# Editing a nanobody against a Veillonella DUF2922 protein

The target is a DUF2922 domain-containing protein from unclassified Veillonella.

Target sequence: MAASTVVKKELHLVFTDTSKEEVNIVVAFPKEGVTKTEIDTVGQLMVEKDVLRGRKDQRLTNFQHGALVTTESTVVE

Starting nanobody, numbered sequentially along the chain: QVQLQESGGGLVQPGGSLRLSCTASESNIYIFYMGWYRQISGKERELVARIYSEGGRTDYSDSVKGRFTITRDNTKNTVYLQMNSLKRGDTAVYYCNALLLRGLEPSEIWGQGTQVTVSS

Modelled complex:
């Protein structure tokens, strides 16, 4: 293939905060073969440890799910 | 293995200032927080200051509020502790600390410690 293609993989962790707003946290370097269990463990840890806050310093209250987001960018020739 | 590289300790007179820095050794990590604990001789290690990666939230022990300021360089995995109005009671070994992810594996890591001595 002559055209350049850039593939970017991100893990998005989705939470709700005390205002019931959705909070989306992007982890930039997912490993190959991540499992649902590993993702859920990290999500629950982040809520338990109060390490991140939502908008206006709202505490994260629930981990909803993780999503693997793949973005492809191809130079048009 | 991620390592923390500390610098900036030393000897200073009461009322003086020092600035500590701490840099995480790898660029492919997600840091939840970084900060410092200190160990005063004969006492247990205690939190001094912590800065969280999202939102810029900080925690300070009561003994340093108003005198110490923690900041982060968002581009370098580096945090700084500006220590002003130092007192003899601030003499301690200061340890950089971080909670981070590497490949979705949570890890808490510690620096080797840097001595701060406040003495005339």
């Amino acid at each position: 293939m002559a055209a350049s293609t850039v593939v970017k993989k991100e893990l998005h962790l989705v939470f709700t905060d005390t205002s019931k707003e959705e909070v989306n946290i992007v982890v930039a370097f997912p490993k190959e073969g991540v499992t649902k269990t590993e993702i859920d463990t990290v999500g629950q840890l982040m809520v338990e440890k109060d390490v991140l806050r939502g908008r206006k310093d709202q505490r994260l209250t629930n981990f909803q799910h993780g999503a693997l987001v793949t973005t492809e960018s191809t130079v048009v020739e | 293995q991620v390592q923390l590289q500390e610098s900036g300790g030393g000897l200073v007179q009461p009322g003086g200032s020092l600035r500590l820095s701490c840099t995480a050794s790898e660029s492919n990590i997600y840091i939840f927080y970084m900060g410092w604990y200190r160990q005063i001789s004969g006492k247990e290690r205690e939190l001094v200051a912590r800065i969280y990666s999202e939102g810029g939230r900080t925690d300070y022990s009561d003994s340093v509020k108003g005198r110490f300021t923690i900041t982060r360089d968002n581009t370098k995995n580096t945090v700084y502790l500006q220590m002003n109005s130092l007192k003899r009671g601030d003499t301690a070994v200061y340890y950089c600390n971080a909670l981070l992810l590497r490949g979705l594996e949570p890890s808490e890591i510690w620096g080797q410690g840097t001595q701060v001595t406040v003495s005339s």

All structures here are computed, so every effect on binding is a prediction rather than a measurement.

## Tyr30Phe

Tyr30Phe, in the binder's CDR1 loop, gives higher predicted affinity. The tyrosine grazes target Ile25, Val26 and Leu52, while the phenylalanine brushes Val26 and Val27. Shedding a hydroxyl may suit this hydrophobic target strand, though such light contacts cannot settle the reason. This mutant becomes the working design.

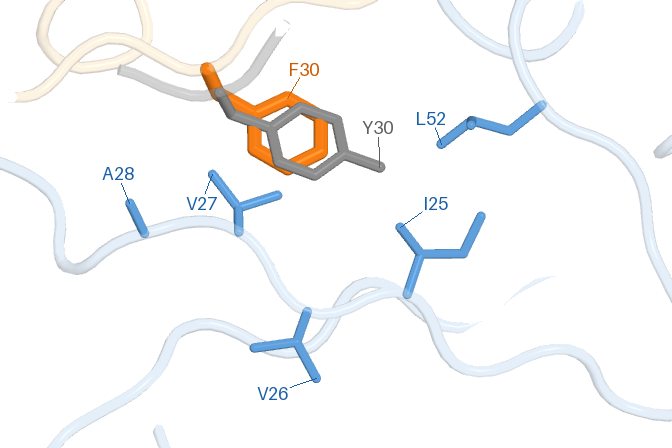
Tyr30Phe beside target Ile25, Val26, Val27 and Leu52, with the old side chain gray, the new one orange and target residues blue. Throughout, dashed lines are the polar contacts of just the one model drawn; the discussion ignores those that don't recur across predictions.

## Asn28Arg

With Asn28Arg in CDR1, predicted affinity is essentially unchanged. The asparagine has no lasting contact, whereas the longer arginine rests against Phe29 in a target loop. The added contact brings no clear benefit, and the edit is set aside.

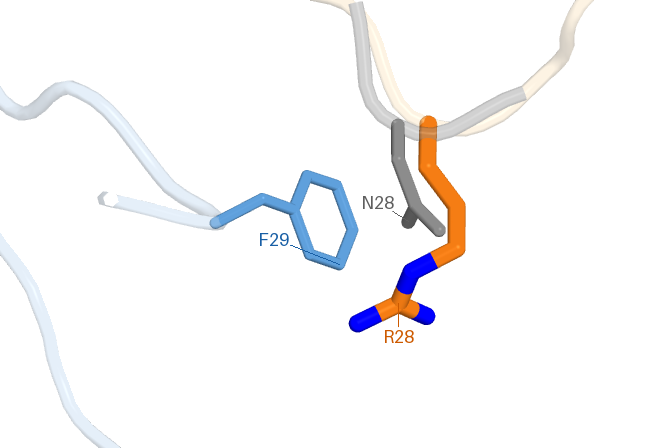
Asn28Arg next to target Phe29.

## Gly55Asp

The CDR2 mutant Gly55Asp scores above the working design. Where glycine makes no consistent contact, aspartate hydrogen-bonds to the backbone of target Arg53. Binder Glu54 also gains packing against target Ile25, while binder Tyr33 eases off target Val51. A carboxylate is a good partner for a backbone NH, which plausibly explains the gain. The edit is kept.

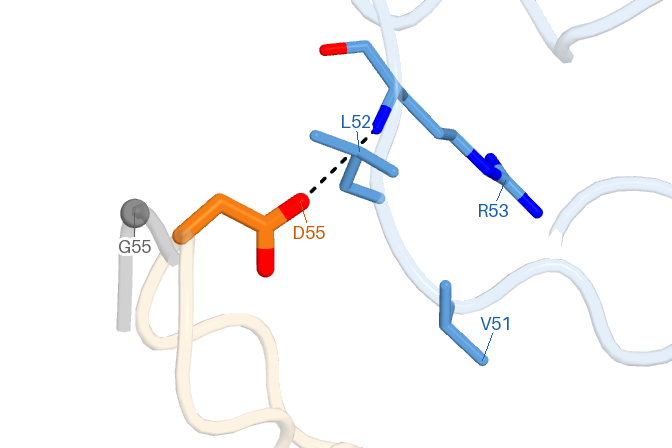
Gly55Asp with target Val51, Leu52 and Arg53.

## Tyr33Leu

Predicted affinity is far lower with Tyr33Leu in CDR1. The tyrosine only skims target Lys49 and Val51, yet the leucine mutant cannot be placed reliably on the target. Those contacts do not explain so large a loss; the ring may help support the binder's own loops.

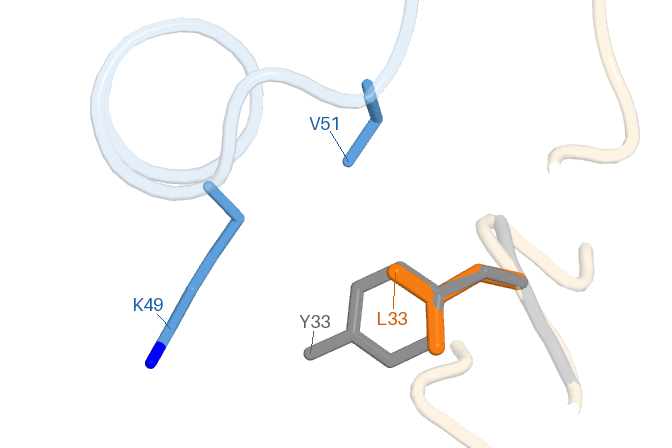
Tyr33Leu overlaid on the working design's pose, near target Lys49 and Val51.

## Leu99Gln

Leu99Gln, in CDR3, scores below the working design. Leucine packs against Lys49 in a target helix, but glutamine hardly reaches it. A polar amide is probably a poorer match for the lysine's hydrocarbon stem. Binder Leu104 gains a contact with target Glu38, which does not make up the difference.

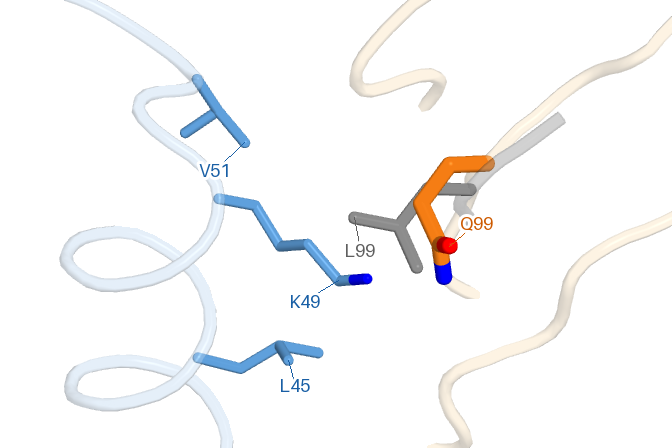
Leu99Gln with target Leu45, Lys49 and Val51.

## Ser27Tyr, Phe32Val and Leu104Ala

Together, Ser27Tyr, Phe32Val and Leu104Ala give much lower predicted affinity. In the working design, Ser27 has no stable partner, Phe32 in CDR1 sits against target Met46 and Val51, and Leu104 in CDR3 meets target Leu11 and Val34. The mutant has no dependable pose. Shrinking two hydrophobic side chains is a likely cause, but their effects cannot be separated.

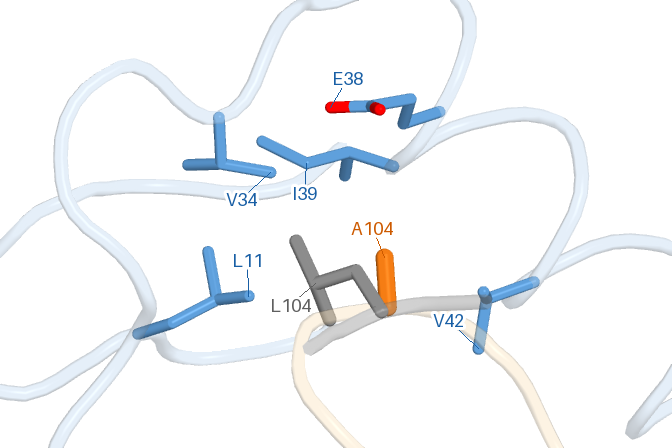
Leu104Ala among target Leu11, Val34 and Val42.

## Arg57Phe

Arg57Phe in CDR2 scores far below the working design. The arginine forms a salt bridge with target Asp50 and a hydrogen bond to its backbone, and it lies against target Arg53 despite their like charges. Phenylalanine can supply neither polar interaction, which may be why no convincing complex emerges.

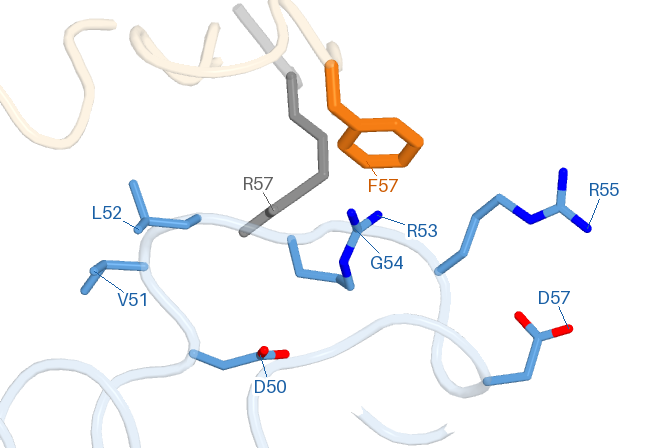
Arg57Phe beside the target loop containing Asp50 and Arg53.

## Tyr52Leu, Asp55Phe and Leu104Gly

Predicted affinity falls steeply when Tyr52Leu, Asp55Phe and Leu104Gly are combined. The edits remove a CDR2 ring that rests on target Val51, the carboxylate that bonds to target Arg53, and the side chain that meets target Leu11 and Val34. The mutant's placement is uncertain, and any of these losses could contribute.

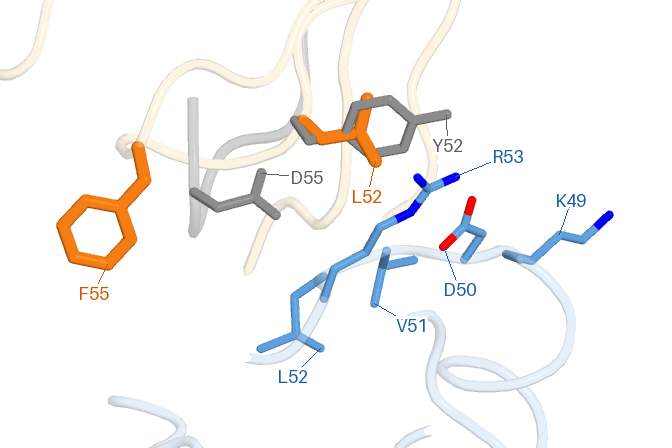
Asp55Phe and Tyr52Leu overlaid on the working design's pose, along target Lys49 to Arg53.

## Phe32Lys

The Phe32Lys mutant has far lower predicted affinity. Phenylalanine covers target Met46 and Val51, whereas lysine yields no trustworthy pose. Burying a charge against this nonpolar patch would be costly, a reasonable explanation for the drop.

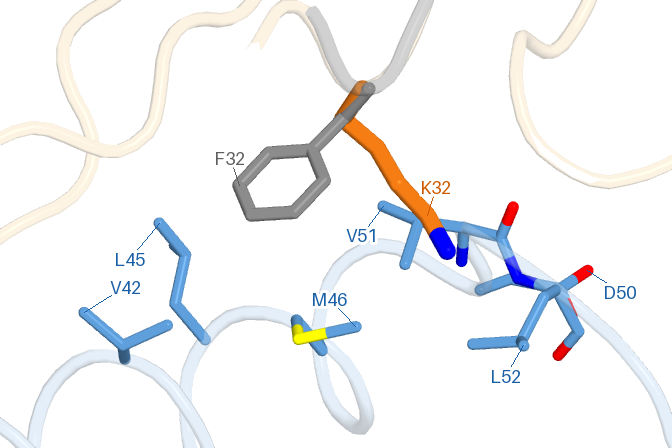
Phe32Lys overlaid on the working design's pose, facing target Met46 and Val51.

## Asn28Asp, Phe30Tyr and Arg57Asn

The combination of Asn28Asp, Phe30Tyr and Arg57Asn scores far below the working design. Beforehand, binder Asn28 grazes target Phe29, and binder Phe30 now packs against target Ile25 and Val27. Afterward, the binding geometry is unresolved. Losing binder Arg57's salt bridge to target Asp50 would fit the Arg57Phe result, but the mutant also reverses the favorable edit at position 30.

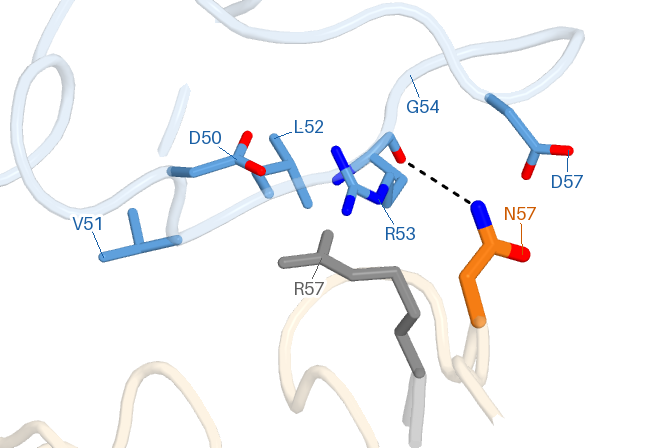
Arg57Asn near target Asp50 and Arg53.

## Phe30Trp, Phe32Leu and Asp55Tyr

Phe30Trp, Phe32Leu and Asp55Tyr together lower predicted affinity. Tryptophan keeps target Ile25 and Val27 and adds Met46 and Leu52, while leucine retains target Met46 and Val51. Tyrosine at 55, however, loses the hydrogen bond to target Arg53. Binder Glu54 also leaves target Ile25, and binder Tyr33 returns to target Val51. This undoes the contact changes seen with Gly55Asp and may explain the loss, although the bulky tryptophan could also be responsible.

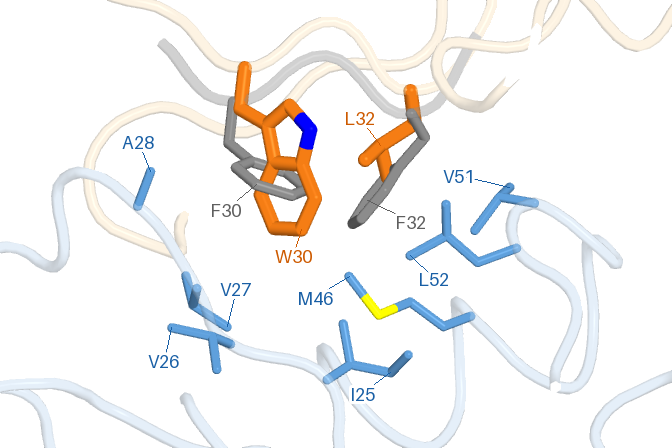
Phe30Trp and Phe32Leu with target Ile25, Val27, Met46, Val51 and Leu52.

## Leu104Met

Leu104Met scores about level with the working design. Methionine preserves leucine's contacts with target Leu11 and Val34 and extends to the helix residues Ile39 and Val42. The patch seems to accept either hydrophobic side chain without rewarding the extra reach, so leucine stays.

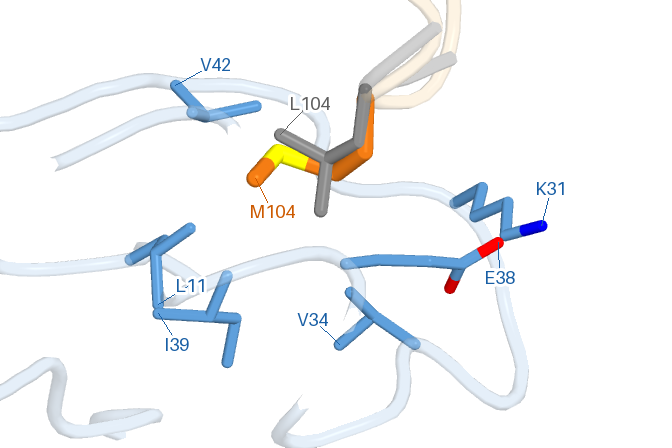
Leu104Met among target Leu11, Val34, Ile39 and Val42.

## Asn28Arg, Phe32Pro and Tyr52Trp

With Asn28Arg, Phe32Pro and Tyr52Trp, predicted affinity is much lower. Binder Phe32 and Tyr52 both lean on target Val51, and the mutant finds no reliable arrangement. Since Asn28Arg alone is neutral in an earlier background, suspicion falls on proline distorting CDR1, tryptophan crowding the interface, or both.

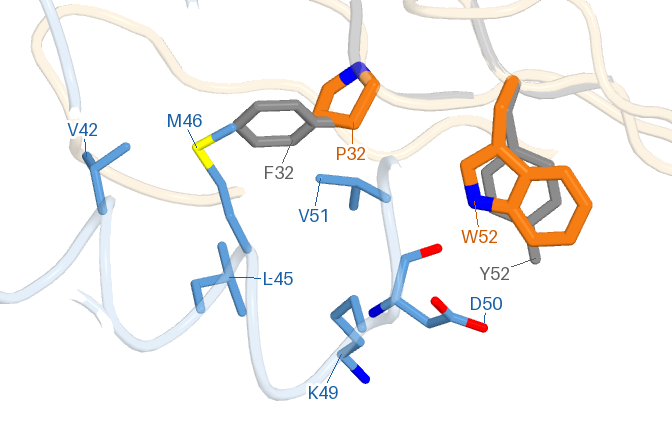
Tyr52Trp and Phe32Pro overlaid on the working design's pose, near target Met46, Asp50 and Val51.

## Phe32Leu

On its own, Phe32Leu scores above the working design. Leucine contacts target Met46 and Val51 just as phenylalanine does, and binder Asp55 gains packing against target Leu52. A smaller hydrophobic side chain may let the surfaces settle together better. The edit is carried forward, and it suggests that the earlier loss alongside Phe30Trp and Asp55Tyr arose from one or both of those companions.

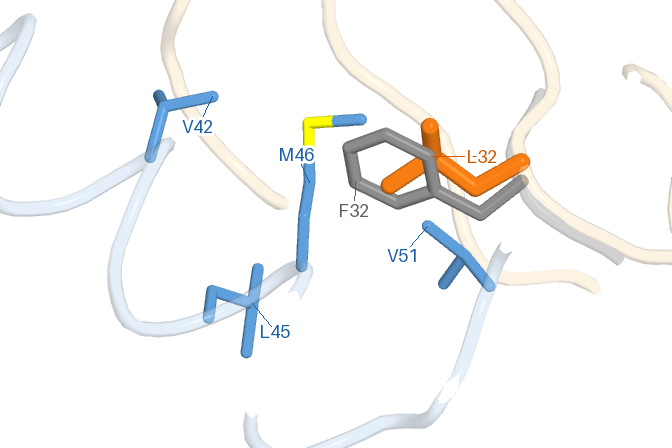
Phe32Leu with target Val42, Leu45, Met46 and Val51.

## Tyr52Ile

Tyr52Ile sends predicted affinity far lower. Tyrosine lies against target Asp50 and Val51, but isoleucine keeps only Val51. Binder Asp55 also loses both its packing against target Leu52 and its hydrogen bond to Arg53, although binder Tyr33 regains target Val51. The tyrosine appears to help align CDR2 with this target loop.

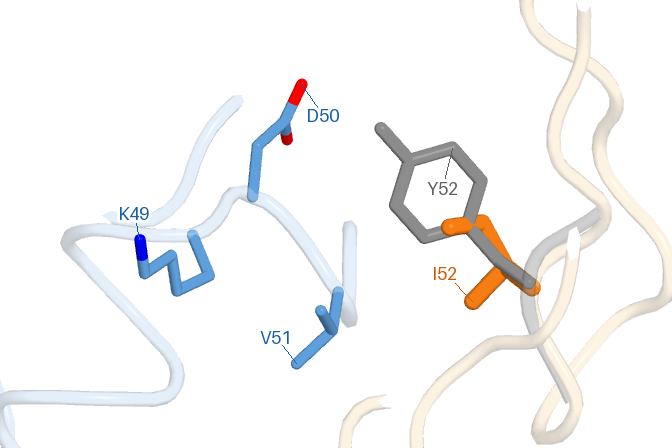
Tyr52Ile beside target Lys49, Asp50 and Val51.

## Leu99Pro

The Leu99Pro mutant scores below the working design. The binder adopts a different pose, with proline against target Val51 and Leu52 in place of leucine against Lys49. Proline's rigid backbone may reshape CDR3, and like glutamine it gives up the packing against that lysine.

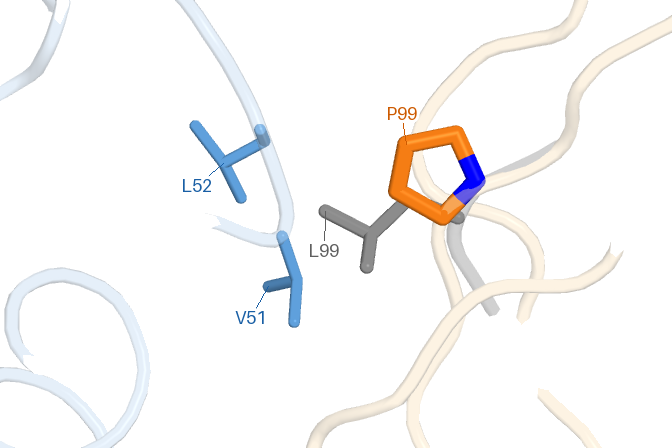
Leu99Pro near target Val51 and Leu52, with the old binder overlaid on the new pose.

## Ser27Leu, Asn28Arg and Ser107Leu

Predicted affinity is higher with Ser27Leu, Asn28Arg and Ser107Leu, and all three are kept. In CDR1, Leu27 lightly touches target Phe29 where serine has no steady contact, and Arg28 turns asparagine's glancing contact with that ring into packing. Position 107 in CDR3 has no lasting target contact either way. Better coverage of Phe29 may help, but Asn28Arg alone shows no gain earlier, so no single edit can take the credit.

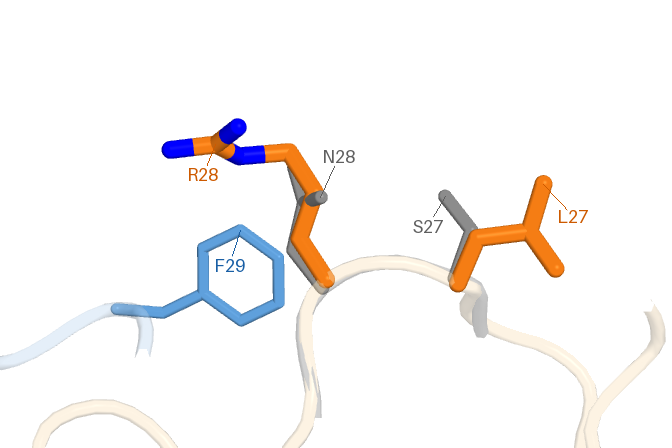
Asn28Arg and Ser27Leu beside target Phe29.

## The final design

The best design overall carries Ser27Leu, Asn28Arg, Tyr30Phe, Phe32Leu, Gly55Asp and Ser107Leu. Its predicted affinity is far higher than the starting nanobody's, and its interface is modeled with confidence.

Final sequence: QVQLQESGGGLVQPGGSLRLSCTASELRIFILYMGWYRQISGKERELVARIYSEDGRTDYSDSVKGRFTITRDNTKNTVYLQMNSLKRGDTAVYYCNALLLRGLEPLEIWGQGTQVTVSS

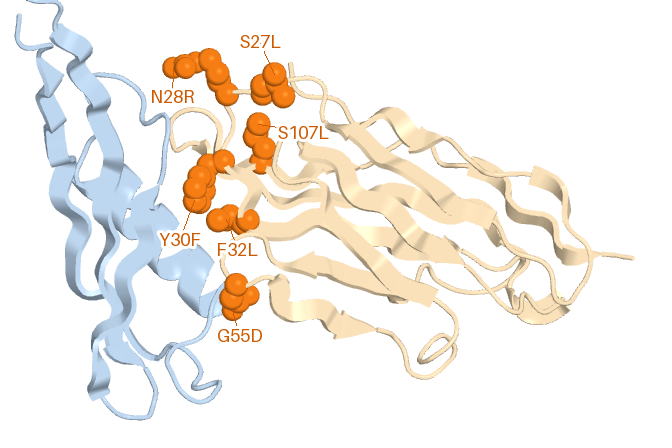
The final complex, with the target pale blue, the binder pale orange and side chains that differ from the start as orange spheres.

## What this target wants from a binder

The predictions favor hydrophobic side chains of the right size across the target's strands and helix. On the binder, that means phenylalanine at 30 against target Ile25 to Ala28, leucine at 32 against Met46 and Val51, leucine at 99 against Lys49, and leucine or methionine at 104 against Leu11 and Val34. Binder Leu101 and Pro106 add packing against target Val27, Val42 and Leu45, though neither is tested. Binder Leu27, Arg28 and Leu107 are favored as a set, with the first two near target Phe29.

Along the target loop from Asp50 to Arg53, the predictions favor specific CDR2 partners: Tyr52 to pack against target Val51, Asp55 to accept a backbone hydrogen bond, and Arg57 to pair with target Asp50.

They argue against a charge at binder position 32, glutamine or proline at 99, losing Arg57, and swapping Tyr33 or Tyr52 for an aliphatic residue. Extra contacts alone do not ensure higher predicted affinity, and even a lightly engaged residue such as binder Tyr33 can be costly to replace.